# Editing a nanobody against the putative HNH nuclease YajD

Target, putative HNH nuclease YajD: MPQSFYKSTRWKTKREKILRRDEYLCQECKRYGRSTAAATVHHINPLERHPELALVSPNLVSLCNPCHDKMHDRTTGVLTEAGERWREKVSPLPQSAAP

Starting nanobody, numbered sequentially along its chain: QVQLVESGGGLVQAGGSLRLSCAASGRTSGINVMGWYRQAPGKQRELVAAINSDGDTYYGDFVKGRFTISRGNAKNTVYLQMNSLSVEDTAVYYCAALYWPVNGRIIPDADLYDYWGQGTQVTVSS

Folding the sequences together gives this model.
């Protein structure tokens, strides 16, 4: 399921939009005055727990691989302090459109 | 979750002025950039003016000091004062908004804007 989402045209189109918004730079590194190329677009509220936010632009941020690795515990999947800081920064998020 | 409604368009003689308004409603607190695009027949949409949450502004080169964007007190309304209008300014003018709470540069790429109004026609007669 998550693998098929990431191959979808909808995701690839959204990913490119987010990269352009973020100037193709890691937004976490930008906090420290560094210009690092983004490698991925990260779901601030994780896709598995918040599928309704999968394509919500402010839930998405461009990161380099090292910064992406810091956002959640790889064993448990729970957000780290760095991941929680991003979640707080973008809150409250807009909700999905009503049916 | 955000609706944009334009007003103030119409027919005006060359050299005249119009003031466009755009009111945002819904979940407006995360809107970082609001602005105006225009589209003439057969042309691509082009950014006229935009203003971000810090009050920074951007104007398209063709504006040449004739237009001024401003934001209302509640920050959910933007205005475009258009002076010294010419026939080349005839177009549909669209309000647009970018929902991203992290401040950044105003980038004129229209497909980065998530919300759009219905458009208001501005027609400048010679």
């Amino acid at each position: 399921m998550p693998q098929s989402f990431y191959k979808s045209t909808r995701w690839k189109t959204k990913r490119e939009k987010i990269l352009r918004r973020d100037e193709y730079l890691c937004q976490e590194c930008k906090r420290y005055g560094r210009s690092t190329a983004a490698a991925t677009v990260h779901h601030i509220n994780p896709l598995e727990r918040h599928p309704e936010l999968a394509l919500v632009s402010p839930n998405l941020v461009s990161l380099c691989n090292p910064c992406h690795d810091k956002m959640h515990d790889r064993t448990t999947g729970v957000l780290t302090e760095a991941g929680e800081r991003w979640r707080e920064k973008v809150s409250p998020l807009p909700q999905s459109a009503a049916p | 979750q955000v609706q944009l409604v334009e007003s103030g368009g119409g027919l005006v003689q060359a050299g005249g002025s119009l003031r466009l308004s755009c009111a945002a409603s819904g979940r407006t607190s995360g809107i970082n950039v609001m602005g105006w695009y225009r589209q003439a027949p057969g042309k691509q949409r082009e950014l006229v003016a935009a203003i971000n949450s810090d009050g920074d502004t951007y104007y398209g080169d063709f504006v040449k000091g004739r237009f001024t964007i401003s934001r209302g007190n509640a920050k959910n309304t933007v205005y475009l004062q258009m002076n010294s209008l010419s026939v080349e300014d005839t177009a549909v003018y669209y309000c647009a908004a970018l929902y991203w709470p992290v401040n950044g540069r105003i980038i004129p790429d229209a497909d980065l804007y998530d919300y759009w109004g219905q458009g208001t026609q501005v027609t400048v007669s010679s």

All structures and binding effects described here are computed predictions, with no laboratory measurement behind them.

## Trial 1: P101->Q + I107->T

Both edits lie in the binder's third antigen-binding loop, CDR3, where P101 rests against target V90 and I107 grazes target R20. The result is a predicted loss, so the starting design remains the baseline. The variant cannot be placed reliably, leaving its contacts unknown. Removing proline's rigid ring may loosen the loop.

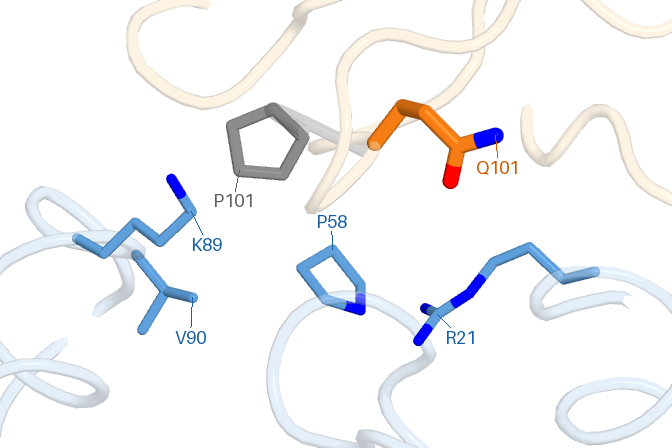
P101->Q near target R21, P58, K89 and V90, with the old side chain gray, the new one orange and target residues blue. Dashes in these pictures mark polar contacts in a single prediction; the text follows the consensus of the predictions, so the two can differ.

## Trial 2: I107->V + D109->T

In CDR3, I107 brushes target R20, while D109 forms a salt bridge, a pairing of opposite charges, with the same arginine. This variant ranks worse than the baseline. Its position on the target is uncertain, but neutral threonine cannot form that bridge, which plausibly contributes.

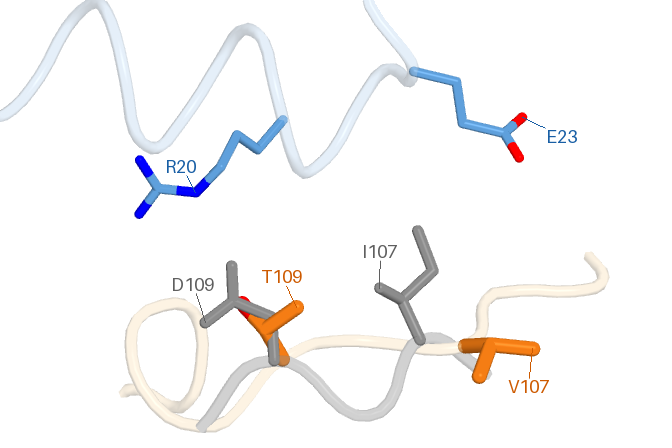
I107->V + D109->T overlaid on the baseline pose, beside target R20 and E23.

## Trial 3: Y99->D + Y113->E

Two CDR3 tyrosines become acidic. Y99 lies against target P58 and P94, whereas Y113 has no lasting target contact. The pair is predicted to weaken binding, and no dependable arrangement emerges. Aromatic rings fit well against prolines, so a small, charged aspartate probably suits this patch poorly.

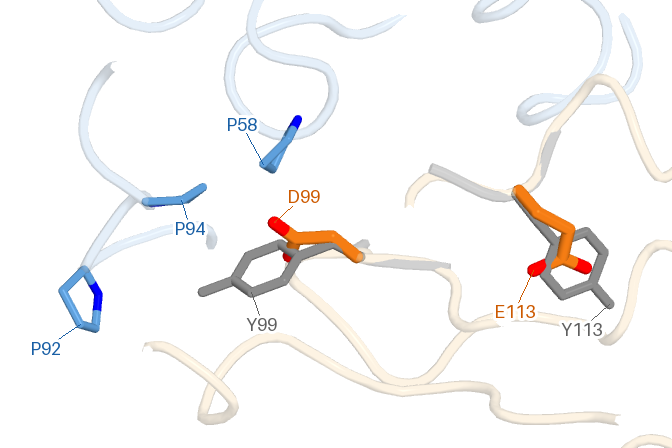
Y99->D + Y113->E overlaid on the baseline pose, with target P58, P92 and P94.

## Trial 4: I31->L + P101->L

Binder I31, in the CDR1 loop, makes no consistent contact, and P101 touches target V90. The ranking is essentially unchanged, and the baseline stays. L31 likewise finds no steady partner, while L101 meets target K89 and V90. Proline therefore seems dispensable here, which undercuts loop rigidity as the explanation for trial 1.

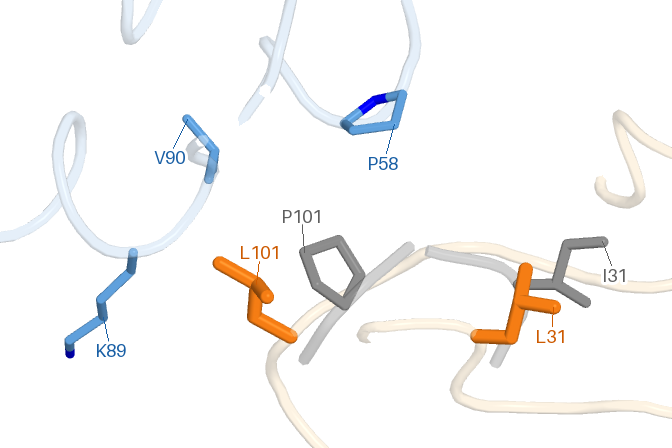
I31->L + P101->L, with target P58, K89 and V90.

## Trial 5: P101->M + I107->R

Longer side chains replace binder P101, which meets target V90, and I107, which skims target R20. Predicted binding stays about level, and neither edit is kept. M101 leans on target K89, and R107 hydrogen-bonds to the backbone of target R20. The contacts do not explain why this new bond brings no net benefit.

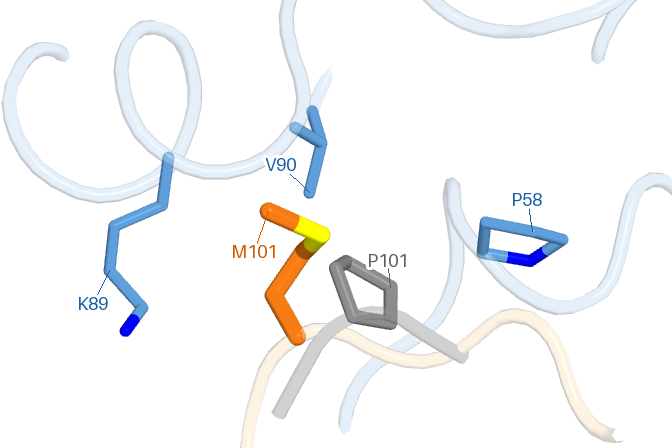
P101->M beside target P58, K89 and V90.

## Trial 6: D109->Y + L112->Y

Tyrosines replace two CDR3 residues: D109, the charge partner of target R20, and L112, which nestles against target K17, R20 and R21. A predicted loss follows, with no trustworthy placement. The rings may be too bulky here, and neither supplies the negative charge that complements this basic helix.

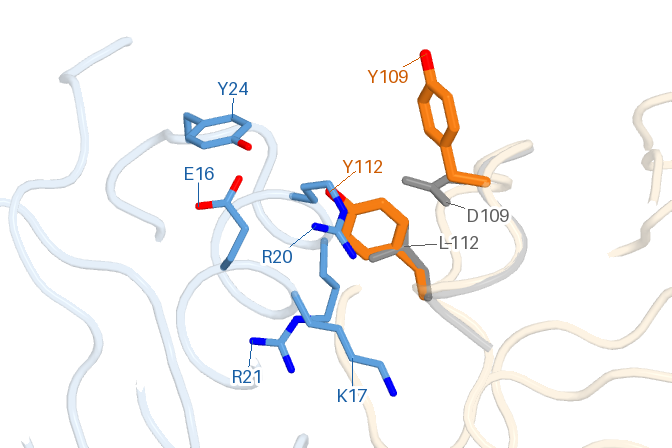
D109->Y + L112->Y superimposed on the baseline pose, near target K17, R20 and R21.

## Trial 7: Y99->V + D109->R

Binder Y99 covers target P58 and P94, and D109 pairs with target R20. With both replaced, the design ranks worse. Its contacts are unresolved, but valine offers the prolines less surface, and arginine would put one positive charge beside another. Either could account for the result.

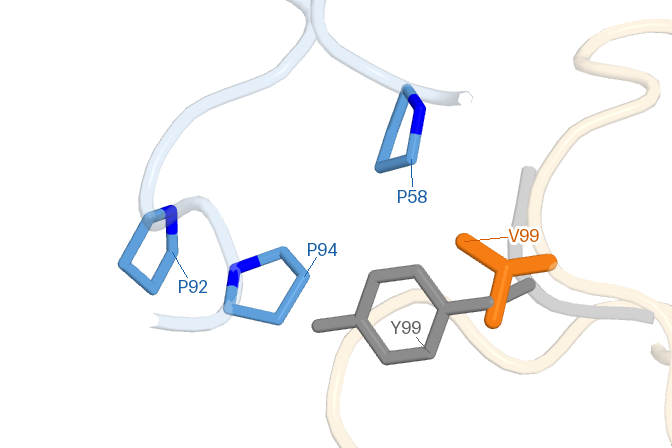
Y99->V superimposed on the baseline pose, near target P58, P92 and P94.

## Trial 8: R27->S + I107->V

R27, in CDR1, has no steady target partner, and binder I107 only brushes target R20. The edits bring a predicted gain, and both enter the baseline.

S27 lightly touches target P94, while V107 makes no lasting contact. Elsewhere, hydrogen bonds appear from binder Q1, Y99 and R105 to the target backbone at Q95, P92 and R20, respectively, while binder W100 loses contact with target W86. The benefit may be indirect, through better seating of the loops, and cannot be assigned to either edit. Valine's presence here does cast more suspicion on D109->T in trial 2.

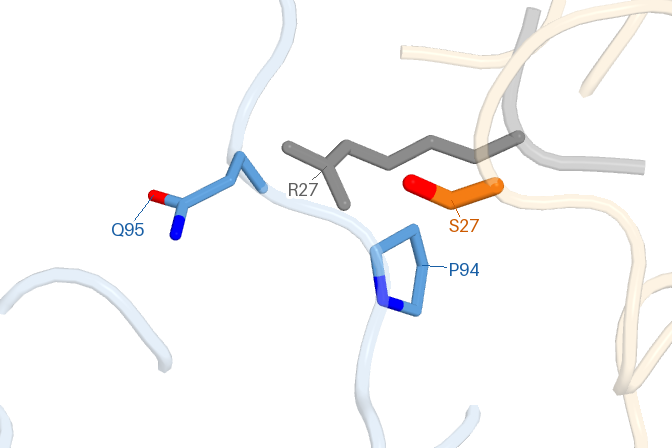
R27->S beside target P94 and Q95.

## Trial 9: D111->N + Y115->F

In CDR3, D111 lies against target K17 and forms a salt bridge with target R20, while Y115 grazes target P94. The predicted loss is large, and the binding geometry is uncertain. Asparagine is close to aspartate in size but neutral, suggesting that charge matters, although the missing tyrosine hydroxyl could also contribute.

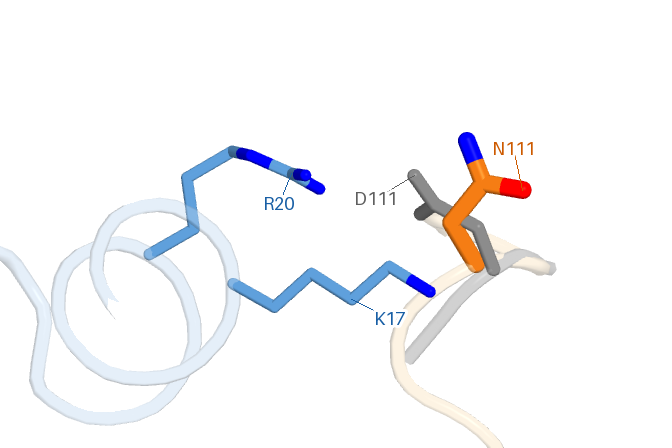
D111->N laid over the baseline pose, with target K17 and R20.

## Trial 10: V102->D + R105->E

CDR3 residue V102 touches target W86 and K89. In the same loop, R105 forms a salt bridge with target E23 and hydrogen-bonds to the target backbone at R20 and R21. Making both acidic is predicted to weaken binding greatly. No reliable complex emerges, but glutamate would likely repel E23 and cannot donate those hydrogen bonds, while burying aspartate against W86 would probably be costly.

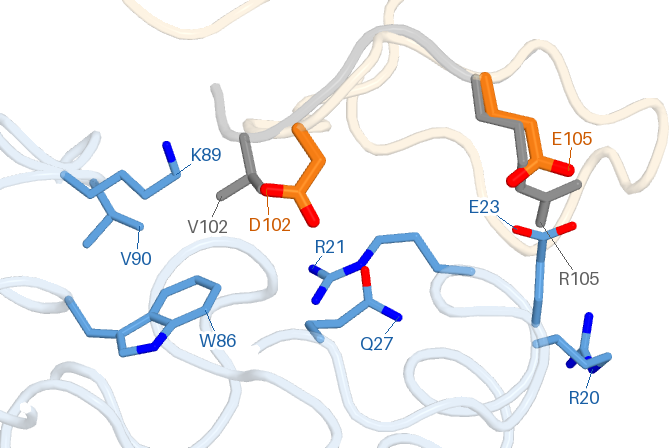
V102->D + R105->E laid over the baseline pose, near target R20, R21, E23, W86 and K89.

## Trial 11: Y99->H + R105->Y

Binder Y99 contacts target P58 and P94 and bonds to the backbone of P92, while binder R105 engages target R20, R21 and E23. The variant ranks far worse and has no convincing placement. Tyrosine lacks arginine's charge and multiple hydrogen-bond donors, and histidine's smaller, more polar ring may cover the prolines less well.

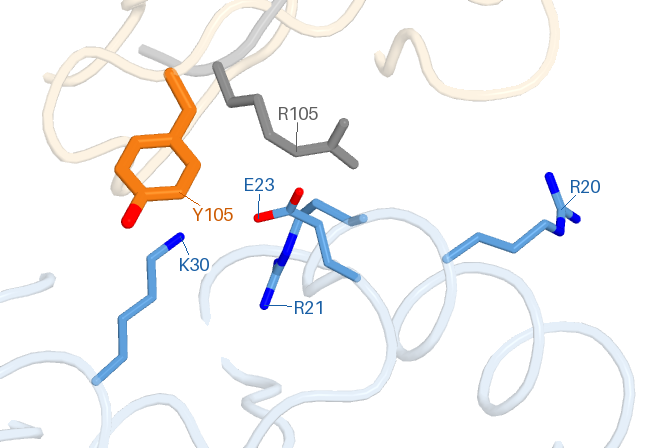
R105->Y overlaid on the baseline pose, beside target R20, R21 and E23.

## Trial 12: R105->H + L112->E

These edits replace binder R105, which links target E23 with the nearby backbone, and L112, which rests on target K17 and R20. The outcome is a large predicted loss, with the new contacts unresolved. Histidine is shorter than arginine and mostly neutral, so it probably cannot maintain that link. Glutamate might attract the basic helix, but sacrifices leucine's nonpolar surface.

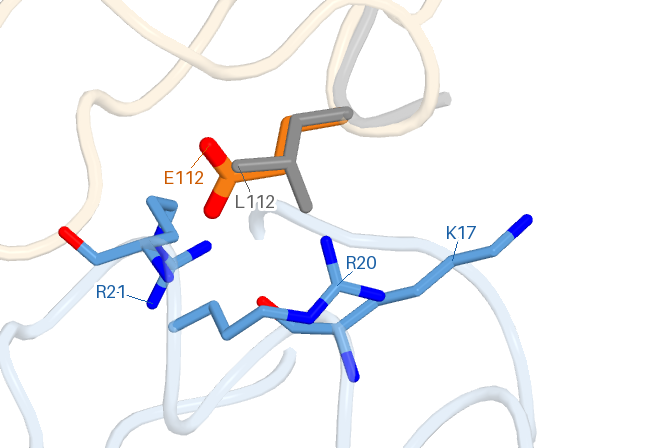
L112->E overlaid on the baseline pose, beside target K17, R20 and R21.

## Trial 13: Y99->W + D114->S

Binder Y99 sits against target P58 and P94 and hydrogen-bonds to the backbone of P92. D114, late in CDR3, hydrogen-bonds to target S57. Together the edits are predicted to strengthen binding greatly, and this variant becomes the baseline.

W99 gives up the P92 bond but spans target P58, V90 and P94. S114 touches target P94 and uses its backbone to bond with target S96. The binder also shifts: its framework R45 meets target P99, R105 settles against target R21, and D109 against target K17. Binder D111 and L112 lose their interactions with target R20, and binder Q1 loses its backbone-to-backbone bond with target Q95. Tryptophan's broader ring may fill the nonpolar patch better, and serine may permit the shift, but their contributions cannot be separated.

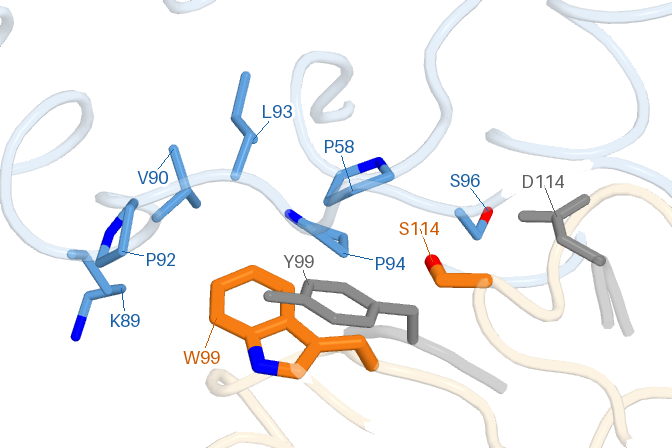
Y99->W + D114->S among target P58, V90, P92, P94 and S96.

## Trial 14: W99->I + D111->Q

Binder W99 spans target P58, V90 and P94. Binder D111 now forms salt bridges with target K14 and K17, and its backbone bonds to target S57. The edited design ranks far worse. Its placement is unreliable, but isoleucine lacks a broad ring and glutamine lacks charge, so both patches probably suffer.

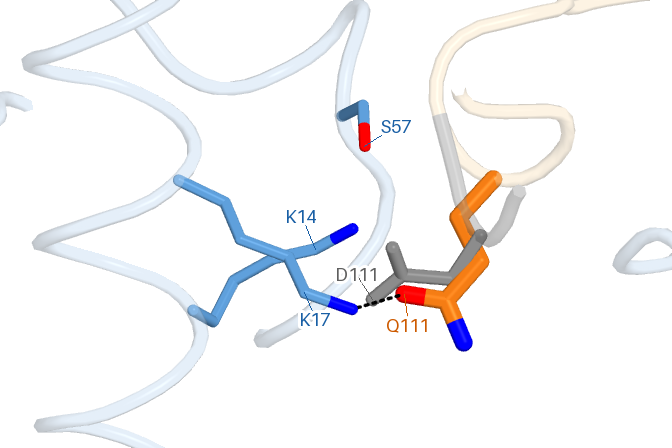
D111->Q near target K14, K17 and S57.

## Trial 15: D111->I + S114->D

Binder D111 pairs with target K14 and K17, while S114 contacts target P94 and S96. A large predicted loss results, without a dependable structure. Isoleucine would deprive the lysines of their charge partner, and restoring aspartate at 114 may conflict with the shifted arrangement.

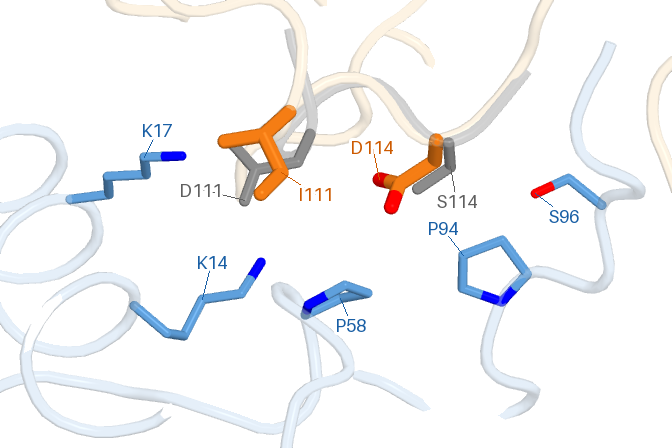
D111->I + S114->D superimposed on the baseline pose, with target K14, K17, P94 and S96.

## Trial 16: V102->Y + D111->E

Larger residues replace binder V102, against target W86 and K89, and D111, which engages target K14, K17 and S57. The pair is predicted to weaken binding sharply.

Y102 keeps valine's partners and adds target V90. E111 retains the lysine salt bridges but loses the bond to S57, and binder R105 loses its bond to the backbone of target R21. The extra bulk or length may nudge the loop out of position, so preserving charge seems insufficient.

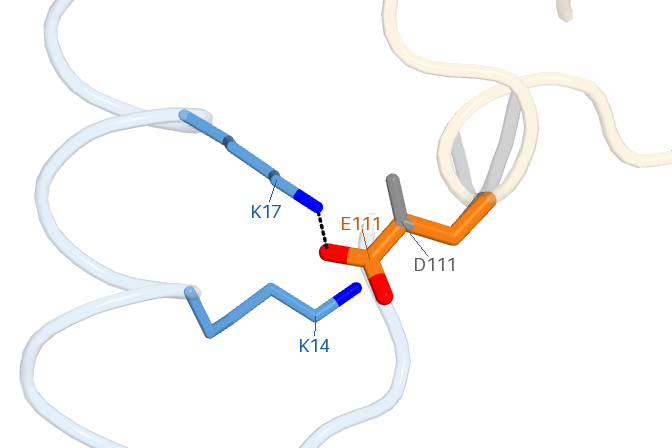
D111->E beside target K14 and K17.

## Trial 17: R105->H + D111->Y

Binder R105 holds target R20, R21 and E23, and binder D111 holds target K14, K17 and S57. Replacing them gives a large predicted loss, and the baseline stands. The new contacts cannot be read with confidence, but removing charge from both sites likely dismantles their salt bridges.

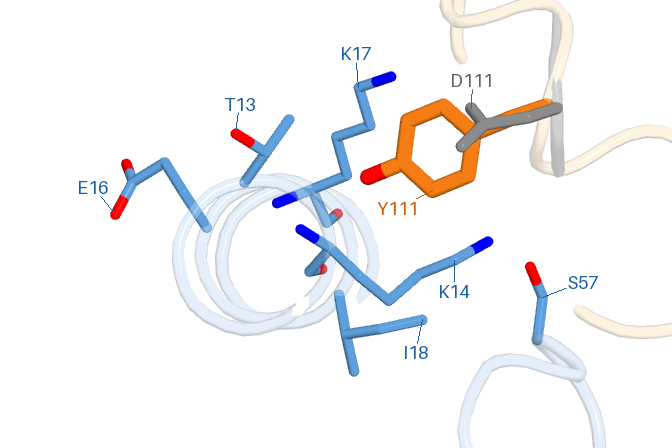
D111->Y laid over the baseline pose, near target K14, K17 and S57.

## The final design and what YajD wants

The best design comes from trial 13. It carries R27->S + Y99->W + I107->V + D114->S and ranks far better than the start, with a confidently predicted interface.

Final sequence: QVQLVESGGGLVQAGGSLRLSCAASGSTSGINVMGWYRQAPGKQRELVAAINSDGDTYYGDFVKGRFTISRGNAKNTVYLQMNSLSVEDTAVYYCAALWWPVNGRIVPDADLYSYWGQGTQVTVSS

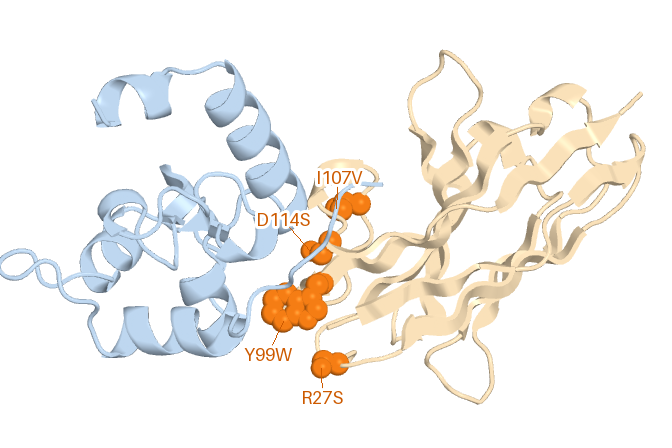
The final complex, with the target pale blue, the binder pale orange and side chains changed from the start as orange spheres.

The predictions favor an interface carried mainly by CDR3. On its nonpolar side, they favor a broad aromatic at binder position 99 against target P58, V90 and P94. Binder W100, never edited, covers target R21, P58 and V61, and compact V102 meets target W86 and K89. Position 101 appears to accept leucine or methionine, while a small, neutral serine at 114 accompanies the best arrangement.

On the charged side, they favor arginine at binder position 105 for target E23 and the neighboring backbone, aspartate at 109 for target R20, and aspartate at 111 for target K14 and K17.

Because every trial pairs its edits, these individual preferences remain inferences. Taken together, the predictions argue against shrinking the side chain at 99, placing charge or bulk at 102 or 112, removing the charges at 105, 109 or 111, or assuming that glutamate can stand in for aspartate at 111.